Designing an antibody against a metallopeptidase

The target is a metallopeptidase from Candidatus Methanomethylicaceae: MDEMVREVIKKAGMSYIDPDRVLCFRSRGSRSKRVIARCYSLPKIWQMGLNTSAHYIIEVIAERFDRLPHEEKVKVVIHELLHIPKAFGGGLRPHRGYVTNRAVNEIFSRLKSQ

The starting antibody Fv, numbered sequentially along each chain, is: VH: EVQLVESGGGLVQPKGSLKLSCAASGFNFLLAPMNWVRQAPGKGLEWVARIRPKLSDYVTYYADSVKDRFTISRDDSQSMLYLQMNNLKTEDTAMYYCVRGSEYYWGQGTSVTVSS VL: DIQMTQSPASLSASVGETVTITCRASGNVYMLLAWFQQKQGKSPQLLVYNANKLADGVPSRFSGSGSGTQYSLKINSLQPEDFGSYYCQHTSDHPYTFGGGTKLEIK

Computed backbone of the complex, before any changes:
């Protein structure tokens, strides 16, 4: 999971993302029926309170993520990374206009051609 | 202020063992990947080992030169990084630095001499 | 493993000169490359990260450039405090190898 996230950041040219500040978490026992993954940010007030910089967590719901084919796992990772704004400051991009199936598929195609 | 203070170096016989420590302060240690880097006298820098945070399952990485002899570990409750060094060789003689991953802060180093 | 070939191994220059140190990687490191300065008897300090981003507090006479497998550190208007050793390191994949270093001596 961590290695996949790091490879996607590199090959997708997401140089604004510090791969050491994107943490990967695998959860189990999720009650959500549709969610495979989530992206969380550390908001500015928390950064100040914890004396740290911006960090992001990509959570995968292990029961649903692990059974995906490799290509679908990569697309899920791309989807979550697209929530991270270029400022890398602790904000999140919304799905509408930024995190779309078209954007995910375009990035995935670029990764395959590398 | 970020501080990394290494300790536990010294003189040790070949095939001996030594455990290095690094006390971290001034940043959120729980979230930081941590490294050991060494420098033999008069030589260049060599990356030794890396450990990822708890949320990333403490995944570890080692240089081939130390694999199966050295063990990197961390104690997040005490903000401590460790390097257990077993079956030491003369070529392990170096200054050992504790390095915070993504921000590249370096400690002052602790000296290890492996000599008969 | 990606090997970093750093050149030159040593360099002598006068105050006020401009010098360039290069690192060649045996494979693409995707701009995940840092430059460090080490003064004698001291621990290394970060100069440049992500190939071309200057670390906080580093004078603007330092700059990094490059992509793919070719990277450079440039020091404009060399000052007496710039003497020491310089290292590149990639963090694109494990192991995180360093270049062999460049010893910069001031004439």
């Amino acid at each position: 999971m961590d290695e996949m996230v790091r490879e996607v950041i590199k090959k997708a040219g997401m140089s604004y993302i510090d791969p050491d500040r994107v943490l990967c978490f695998r959860s189990r026992g999720s009650r959500s029926k549709r969610v495979i993954a989530r992206c969380y940010s550390l908001p500015k007030i928390w950064q100040m309170g914890l004396n740290t910089s911006a960090h992001y967590i990509i959570e995968v719901i292990a029961e649903r993520f692990d059974r995906l084919p490799h290509e679908e796992k990569v697309k899920v990772v791309i989807h979550e990374l697209l929530h991270i704004p270029k400022a890398f400051g602790g904000g999140l991009r919304p799905h509408r206009g930024y995190v779309t199936n078209r954007a995910v598929n375009e990035i995935f195609s670029r990764l395959k051609s590398q | 202020e970020v501080q990394l203070v290494e300790s536990g170096g010294g003189l040790v016989q070949p095939k001996g063992s030594l455990k290095l420590s690094c006390a971290a302060s001034g940043f959120n240690f729980l979230l930081a990947p941590m490294n050991w880097v060494r420098q033999a006298p008069g030589k260049g820098l060599e990356w030794v080992a890396r450990i990822r945070p708890k949320l990333s399952d403490y995944v570890t990485y080692y240089a081939d030169s130390v694999k199966d002899r050295f063990t990197i570990s961390r104690d997040d409750s005490q903000s401590m990084l460790y390097l257990q060094m077993n079956n030491l060789k003369t070529e392990d003689t170096a200054m050992y630095y504790c390095v915070r991953g993504s921000e590249y802060y370096w400690g002052q180093g602790t000296s290890v001499t492996v000599s008969s | 493993d990606i090997q970093m070939t750093q050149s030159p191994a040593s360099l002598s220059a006068s105050v006020g000169e401009t010098v360039t140190i290069t690192c060649r990687a045996s494979g693409n490191v995707y701009m995940l490359l840092a430059w460090f300065q080490q003064k004698q008897g001291k621990s290394p300090q970060l100069l440049v990260y992500n190939a071309n981003k200057l670390a906080d507090g580093v004078p603007s006479r330092f700059s990094g450039s490059g992509s793919g497998t070719q990277y450079s550190l440039k020091i404009n208007s060399l000052q007496p405090e710039d003497f020491g050793s310089y290292y590149c390191q990639h963090t694109s994949d494990h192991p995180y190898t360093f270049g062999g270093g460049t010893k910069l001596e001031i004439k």

Every structure and outcome here is a computer prediction, untested by experiment.

True or false: light Leu32 to Met with light His94 to Tyr boosts predicted affinity over the starting baseline? True, and both mutations are kept. Met32 preserves leucine's contact with target Lys10 and also reaches target Pro19, while neither side chain at light 94 touches the target consistently. Methionine's flexible reach may help, though neither mutation is tested alone.

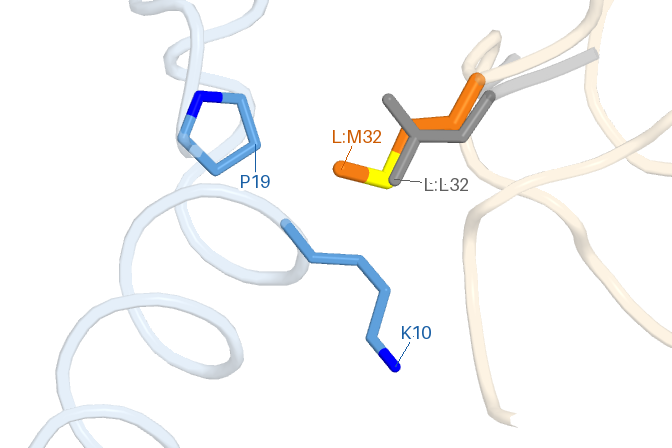
Light Leu32 to Met beside target Lys10 and Pro19, with the old side chain gray, the new one orange and the target blue. Only one of the repeated predictions is pictured each time, with dashes for its possible hydrogen bonds; the text goes by what most predictions agree on, which may be fewer bonds.

Does heavy Pro33 to Ala with light Ser92 to Tyr improve, impair or maintain predicted binding? It impairs it greatly. In the baseline, Pro33 rests against target Asp20 and the Ser92 backbone hydrogen-bonds to target Lys10. The mutant cannot be placed reliably, so the cause is unclear.

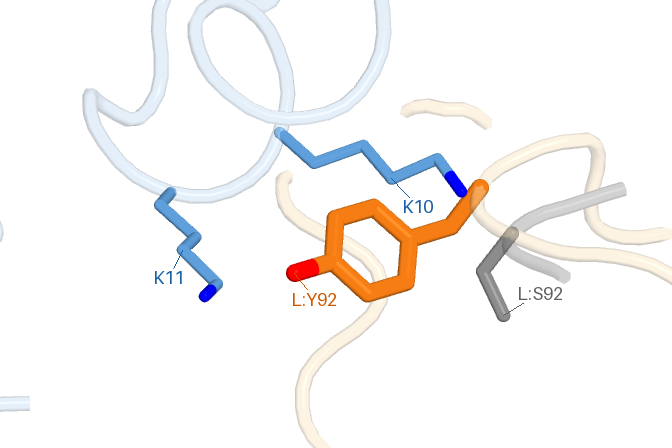
Light Ser92 to Tyr near target Lys10 and Lys11.

What would you anticipate from heavy Leu55 to Phe? A predicted improvement, which joins the baseline. Leucine touches target Leu23 and Phe25, whereas phenylalanine touches only Leu23. Elsewhere, heavy Asn28 gains hydrogen bonds to target Leu50 and Asn51, while those to target Asp2 and Glu3 disappear. An aromatic ring plausibly suits this hydrophobic strand, but the contacts alone do not explain the gain.

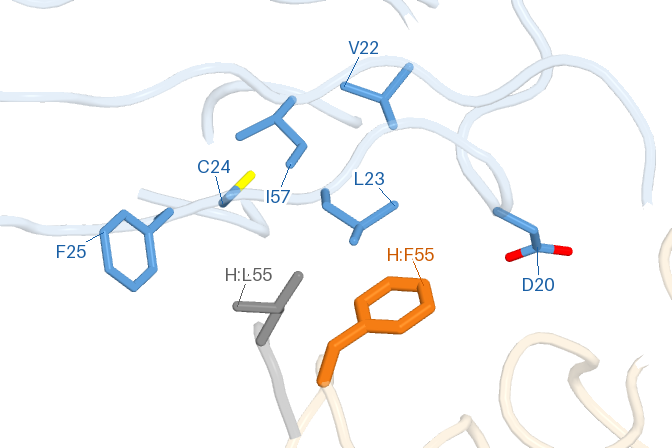
Heavy Leu55 to Phe beside target Leu23, Phe25 and their neighbors.

Would a mutant with heavy Phe55 to Asn and light Tyr30 to Ile bind about as well as the baseline? No, it is predicted to bind far worse, with no dependable placement. Two rings go at once, one from target Leu23 and one from target Lys10 and Lys11, and either loss could be responsible.

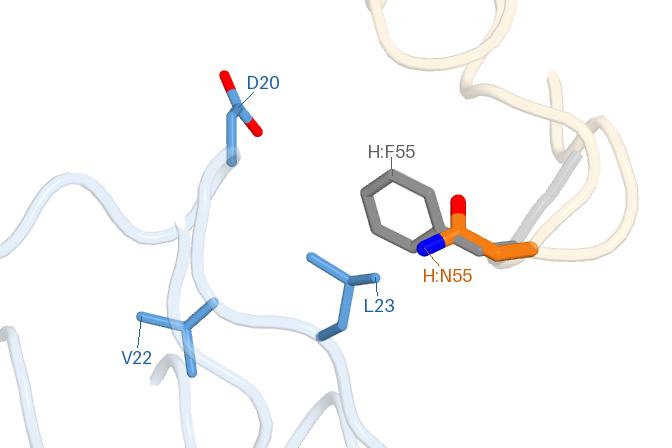
Heavy Phe55 to Asn, overlaid on the baseline pose, near target Asp20, Val22 and Leu23.

True or false: heavy Phe55 to Ile raises predicted affinity? False, it falls. Isoleucine keeps target Leu23 and adds Phe25, much like the original leucine, and light Asp93 gains a salt bridge to target Lys10. The added contacts do not explain the decline, which suggests that side-chain shape matters here.

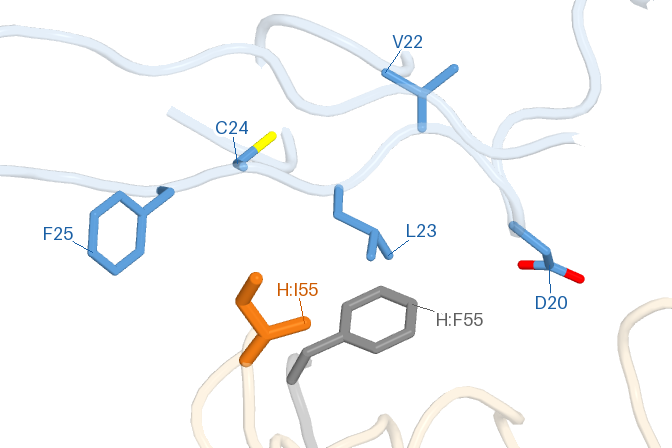
Heavy Phe55 to Ile beside target Leu23, Cys24 and Phe25.

Is light Tyr30 to Gln likely to improve, impair or maintain binding? The model says it impairs it sharply. Tyrosine lies against target Lys10 and Lys11, while glutamine only grazes target Lys10 and Ser15. A broad ring probably covers the lysines' hydrocarbon stems better than a slim polar chain can.

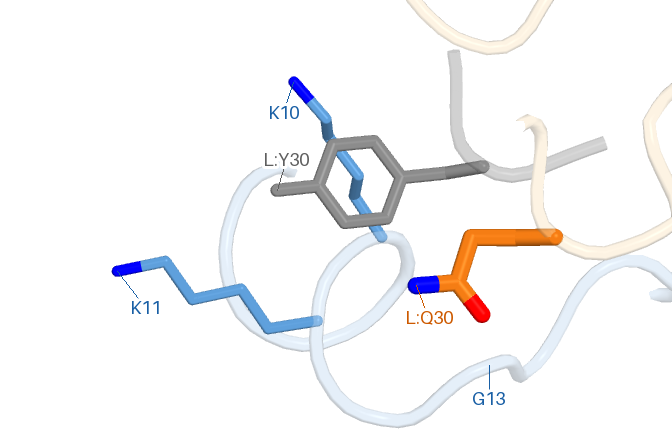
Light Tyr30 to Gln near target Lys10, Lys11 and Gly13.

What would you expect from heavy Pro33 to Leu with light Tyr30 to Leu? A steep predicted decline. The proline against target Asp20 and the ring against the target lysines are both gone, and no trustworthy complex emerges. This fits a need for the light 30 ring, though Leu33 may contribute.

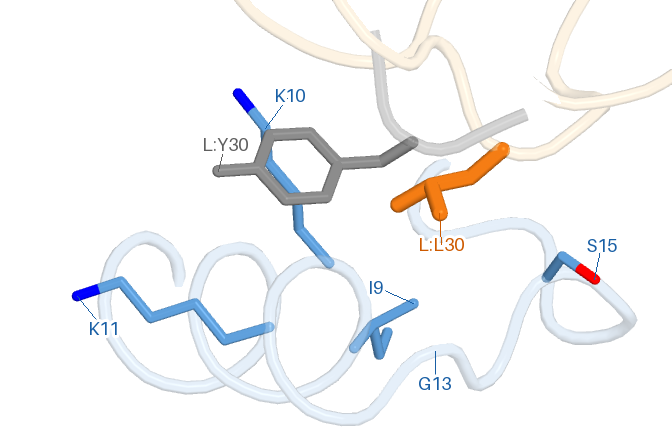
Light Tyr30 to Leu near target Lys10, Lys11 and Ser15.

Light Tyr30 to Glu leaves binding about equal: true or false? False, predicted binding is much worse, and the antibody's position becomes uncertain. A negative charge might seem ideal beside target Lys10 and Lys11, but it apparently cannot replace tyrosine's packing.

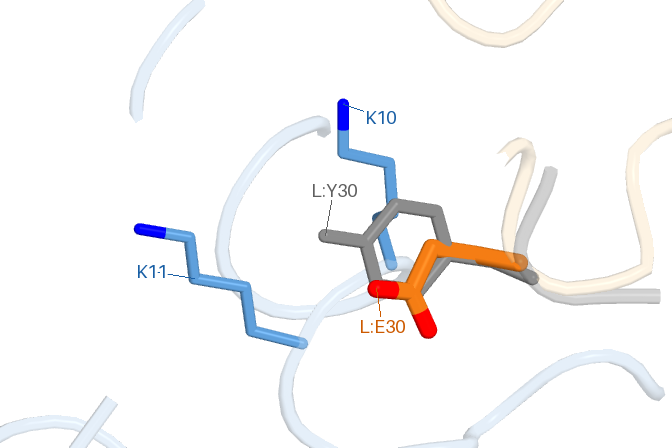
Light Tyr30 to Glu near target Lys10 and Lys11.

True or false: heavy Pro33 to Asn with light Tyr96 to Phe boosts predicted affinity? True, and both enter the baseline. Asn33 still rests on target Asp20 and adds a hydrogen bond to its backbone, which proline cannot donate. Phe96 packs against target Arg6, which the baseline's tyrosine only brushes. Heavy Arg52 also gains hydrogen bonds to the backbone of target Asp20 and Val22, while backbone bonds to target Asn51 are lost. Either mutation could drive the gain.

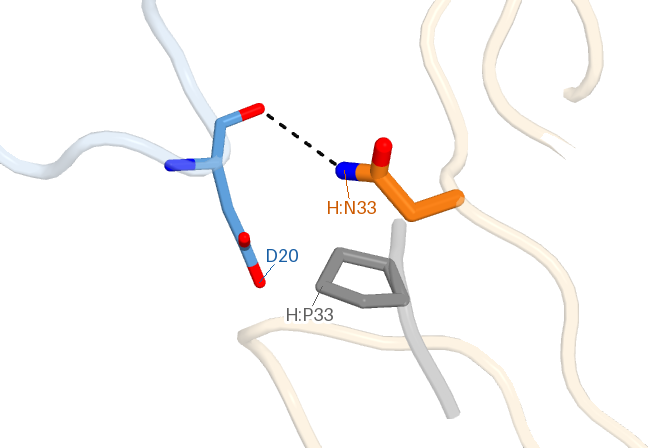
Heavy Pro33 to Asn beside target Asp20.

Does heavy Asn28 to Trp with heavy Leu31 to Ala improve, impair or maintain binding? It is predicted to impair it severely. Asn28 hardly reaches target Leu50, whereas tryptophan spreads over target Leu42, Leu50, Thr52 and His55. However, alanine gives up Leu31's packing on target Thr52 and His55, and heavy Arg52 loses its new hydrogen bonds. The added surface at the edge may come at the center's expense.

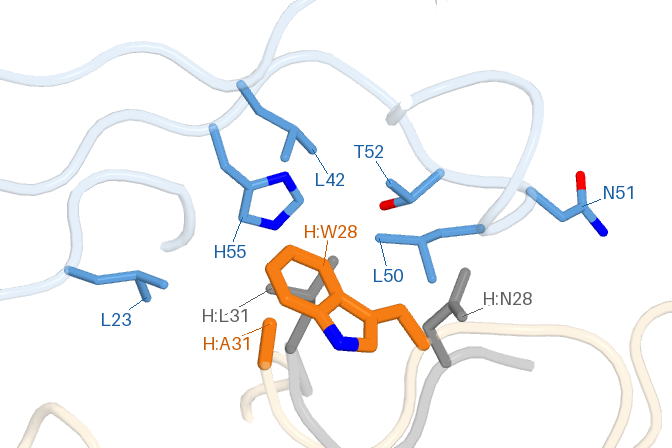
Heavy Asn28 to Trp and Leu31 to Ala near target Leu42, Leu50, Thr52 and His55.

What would you anticipate from heavy Phe55 to Ile on this newer baseline? A large predicted decline. Both side chains touch target Leu23, Phe25 and Ile57, but Phe55 now also pairs its backbone with target Cys24 and Phe25, and Ile55 does not. Branching so near the backbone may hinder that pairing.

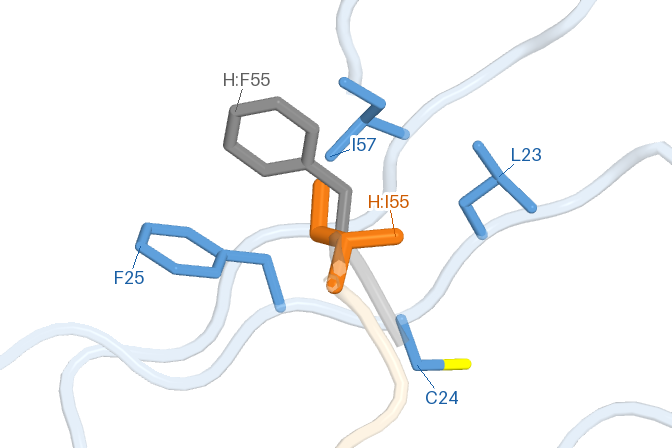
Heavy Phe55 to Ile beside target Leu23, Cys24, Phe25 and Ile57.

Would heavy Arg50 to Glu with light Tyr94 to Leu roughly match the baseline? No, predicted binding is far weaker, with no convincing arrangement. Arg50 sits near the like charge of target Arg6 but forms a salt bridge with target Asp20, so glutamate would probably turn that bridge into repulsion. Tyr94 only skims target Asp2, Glu3 and Arg6, although its loss may also matter.

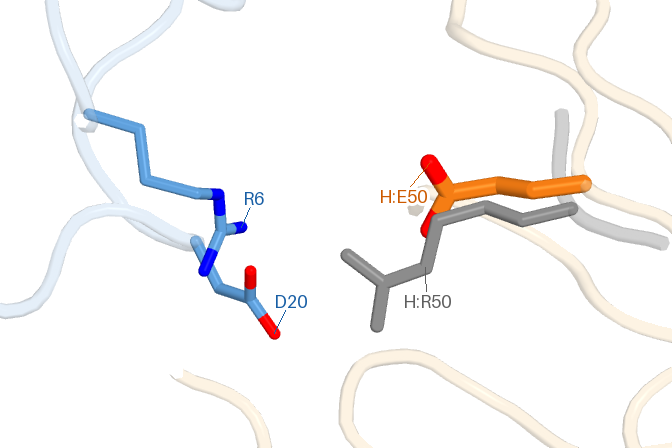
Heavy Arg50 to Glu, overlaid on the baseline pose, near target Arg6 and Asp20.

True or false: light Phe96 to Val strengthens predicted binding? False, it weakens it greatly. Phenylalanine packs against target Arg6, while valine makes no lasting contact. Valine is probably too short, and it lacks the aromatic face that suits arginine.

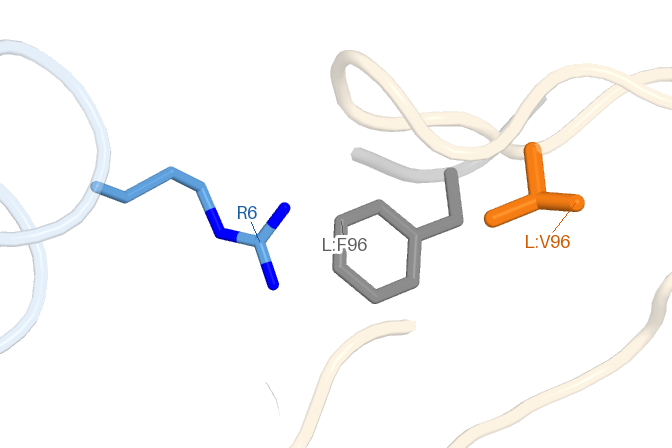
Light Phe96 to Val near target Arg6.

Does heavy Asp57 to Phe with light Asp93 to Glu improve, impair or maintain predicted binding? It impairs it. Glu93, like aspartate, bridges to target Lys10 and sits near the like charge of target Glu7. Phe57 touches target Phe25 and Arg26 but forfeits aspartate's hydrogen bond to the Arg26 backbone, and heavy Phe55 loses its backbone pairing. Those lost bonds are the likelier cause, though the mutations are not separated.

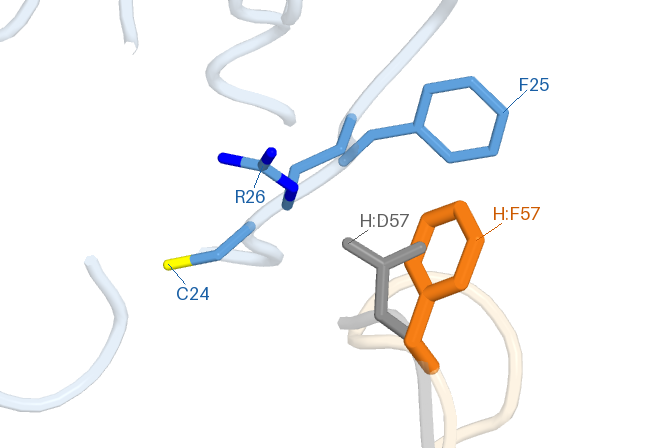
Heavy Asp57 to Phe beside target Cys24, Phe25 and Arg26.

What would you expect from heavy Ser56 to Val with heavy Asp57 to Leu? A major predicted decline. Serine and aspartate hydrogen-bond to the backbone of target Cys24 and Arg26, respectively. Valine instead leans on target Leu23, and leucine finds no stable partner. This strand edge appears to need polar partners.

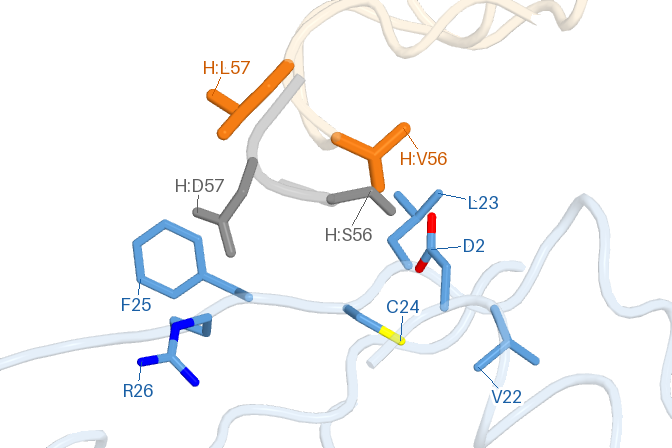
Heavy Ser56 to Val and Asp57 to Leu near target Leu23, Cys24, Phe25 and Arg26.

Light Thr91 to Val binds about as well as the baseline: true or false? True in the prediction, and the baseline keeps threonine. Both residues hydrogen-bond to target Arg6 through their backbone, which probably explains why a similarly shaped side chain is tolerated.

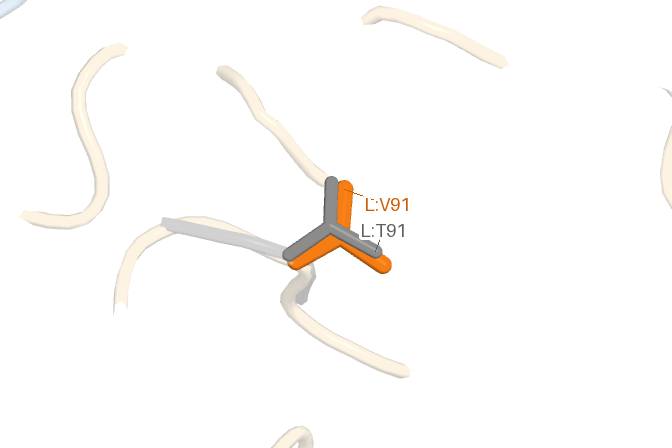
Light Thr91 to Val, with no target residue close enough to draw.

True or false: heavy Phe55 to Val with heavy Ser56 to Gly raises predicted affinity? False, it drops steeply. Valine still touches target Leu23 and Phe25 but loses target Ile57 and the backbone pairing, while glycine lacks serine's hydrogen bond to target Cys24. Either loss could loosen the hold on the strand.

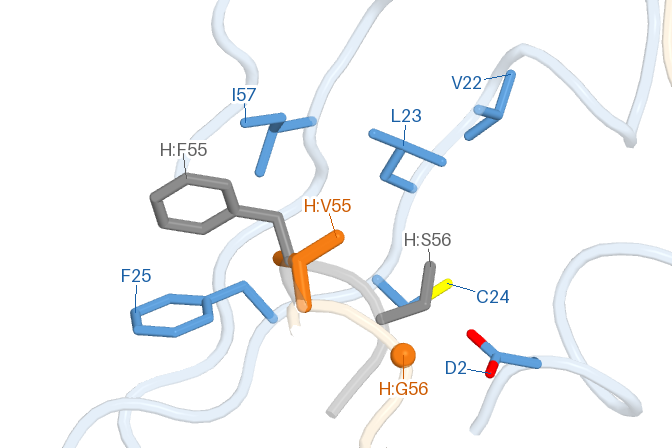
Heavy Phe55 to Val and Ser56 to Gly near target Leu23, Cys24, Phe25 and Ile57.

The best design carries heavy Asn33 and Phe55 with light Met32, Tyr94 and Phe96, and is predicted to bind far better than the start: VH: EVQLVESGGGLVQPKGSLKLSCAASGFNFLLANMNWVRQAPGKGLEWVARIRPKFSDYVTYYADSVKDRFTISRDDSQSMLYLQMNNLKTEDTAMYYCVRGSEYYWGQGTSVTVSS VL: DIQMTQSPASLSASVGETVTITCRASGNVYMMLAWFQQKQGKSPQLLVYNANKLADGVPSRFSGSGSGTQYSLKINSLQPEDFGSYYCQHTSDYPFTFGGGTKLEIK

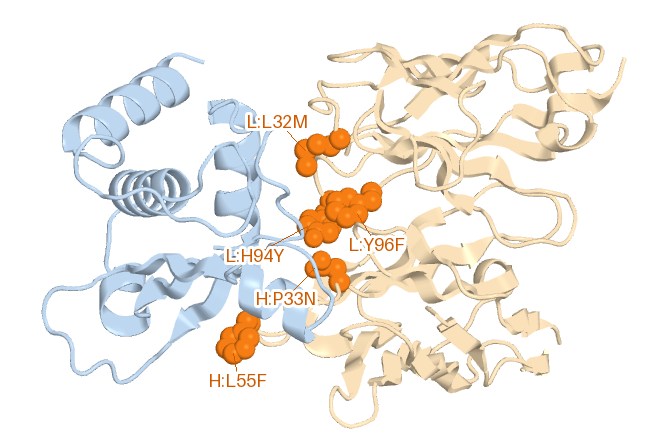
The final complex, with the target pale blue, the antibody pale orange and the mutated side chains as orange spheres.

Along the target strand from Leu23 to Arg26, the predictions favor phenylalanine at heavy 55 for packing, with polar Ser56 and Asp57 beside it to bond to the target backbone. Around target Asp20, they favor hydrogen-bond donors and positive charge, supplied by heavy Asn33, Arg50 and Arg52. Heavy Leu31 covers target Thr52 and His55.

On the target helix, the predictions favor aromatic rings, with light Tyr30 against Lys10 and light Phe96 against Arg6, while light Met32 spans target Lys10 and Pro19. They argue against replacing those rings with smaller side chains or putting isoleucine at heavy 55. Less certainly, since the mutations come in pairs, they disfavor reversing the charge at heavy 50 and trading the strand's hydrogen bonds for hydrophobic bulk.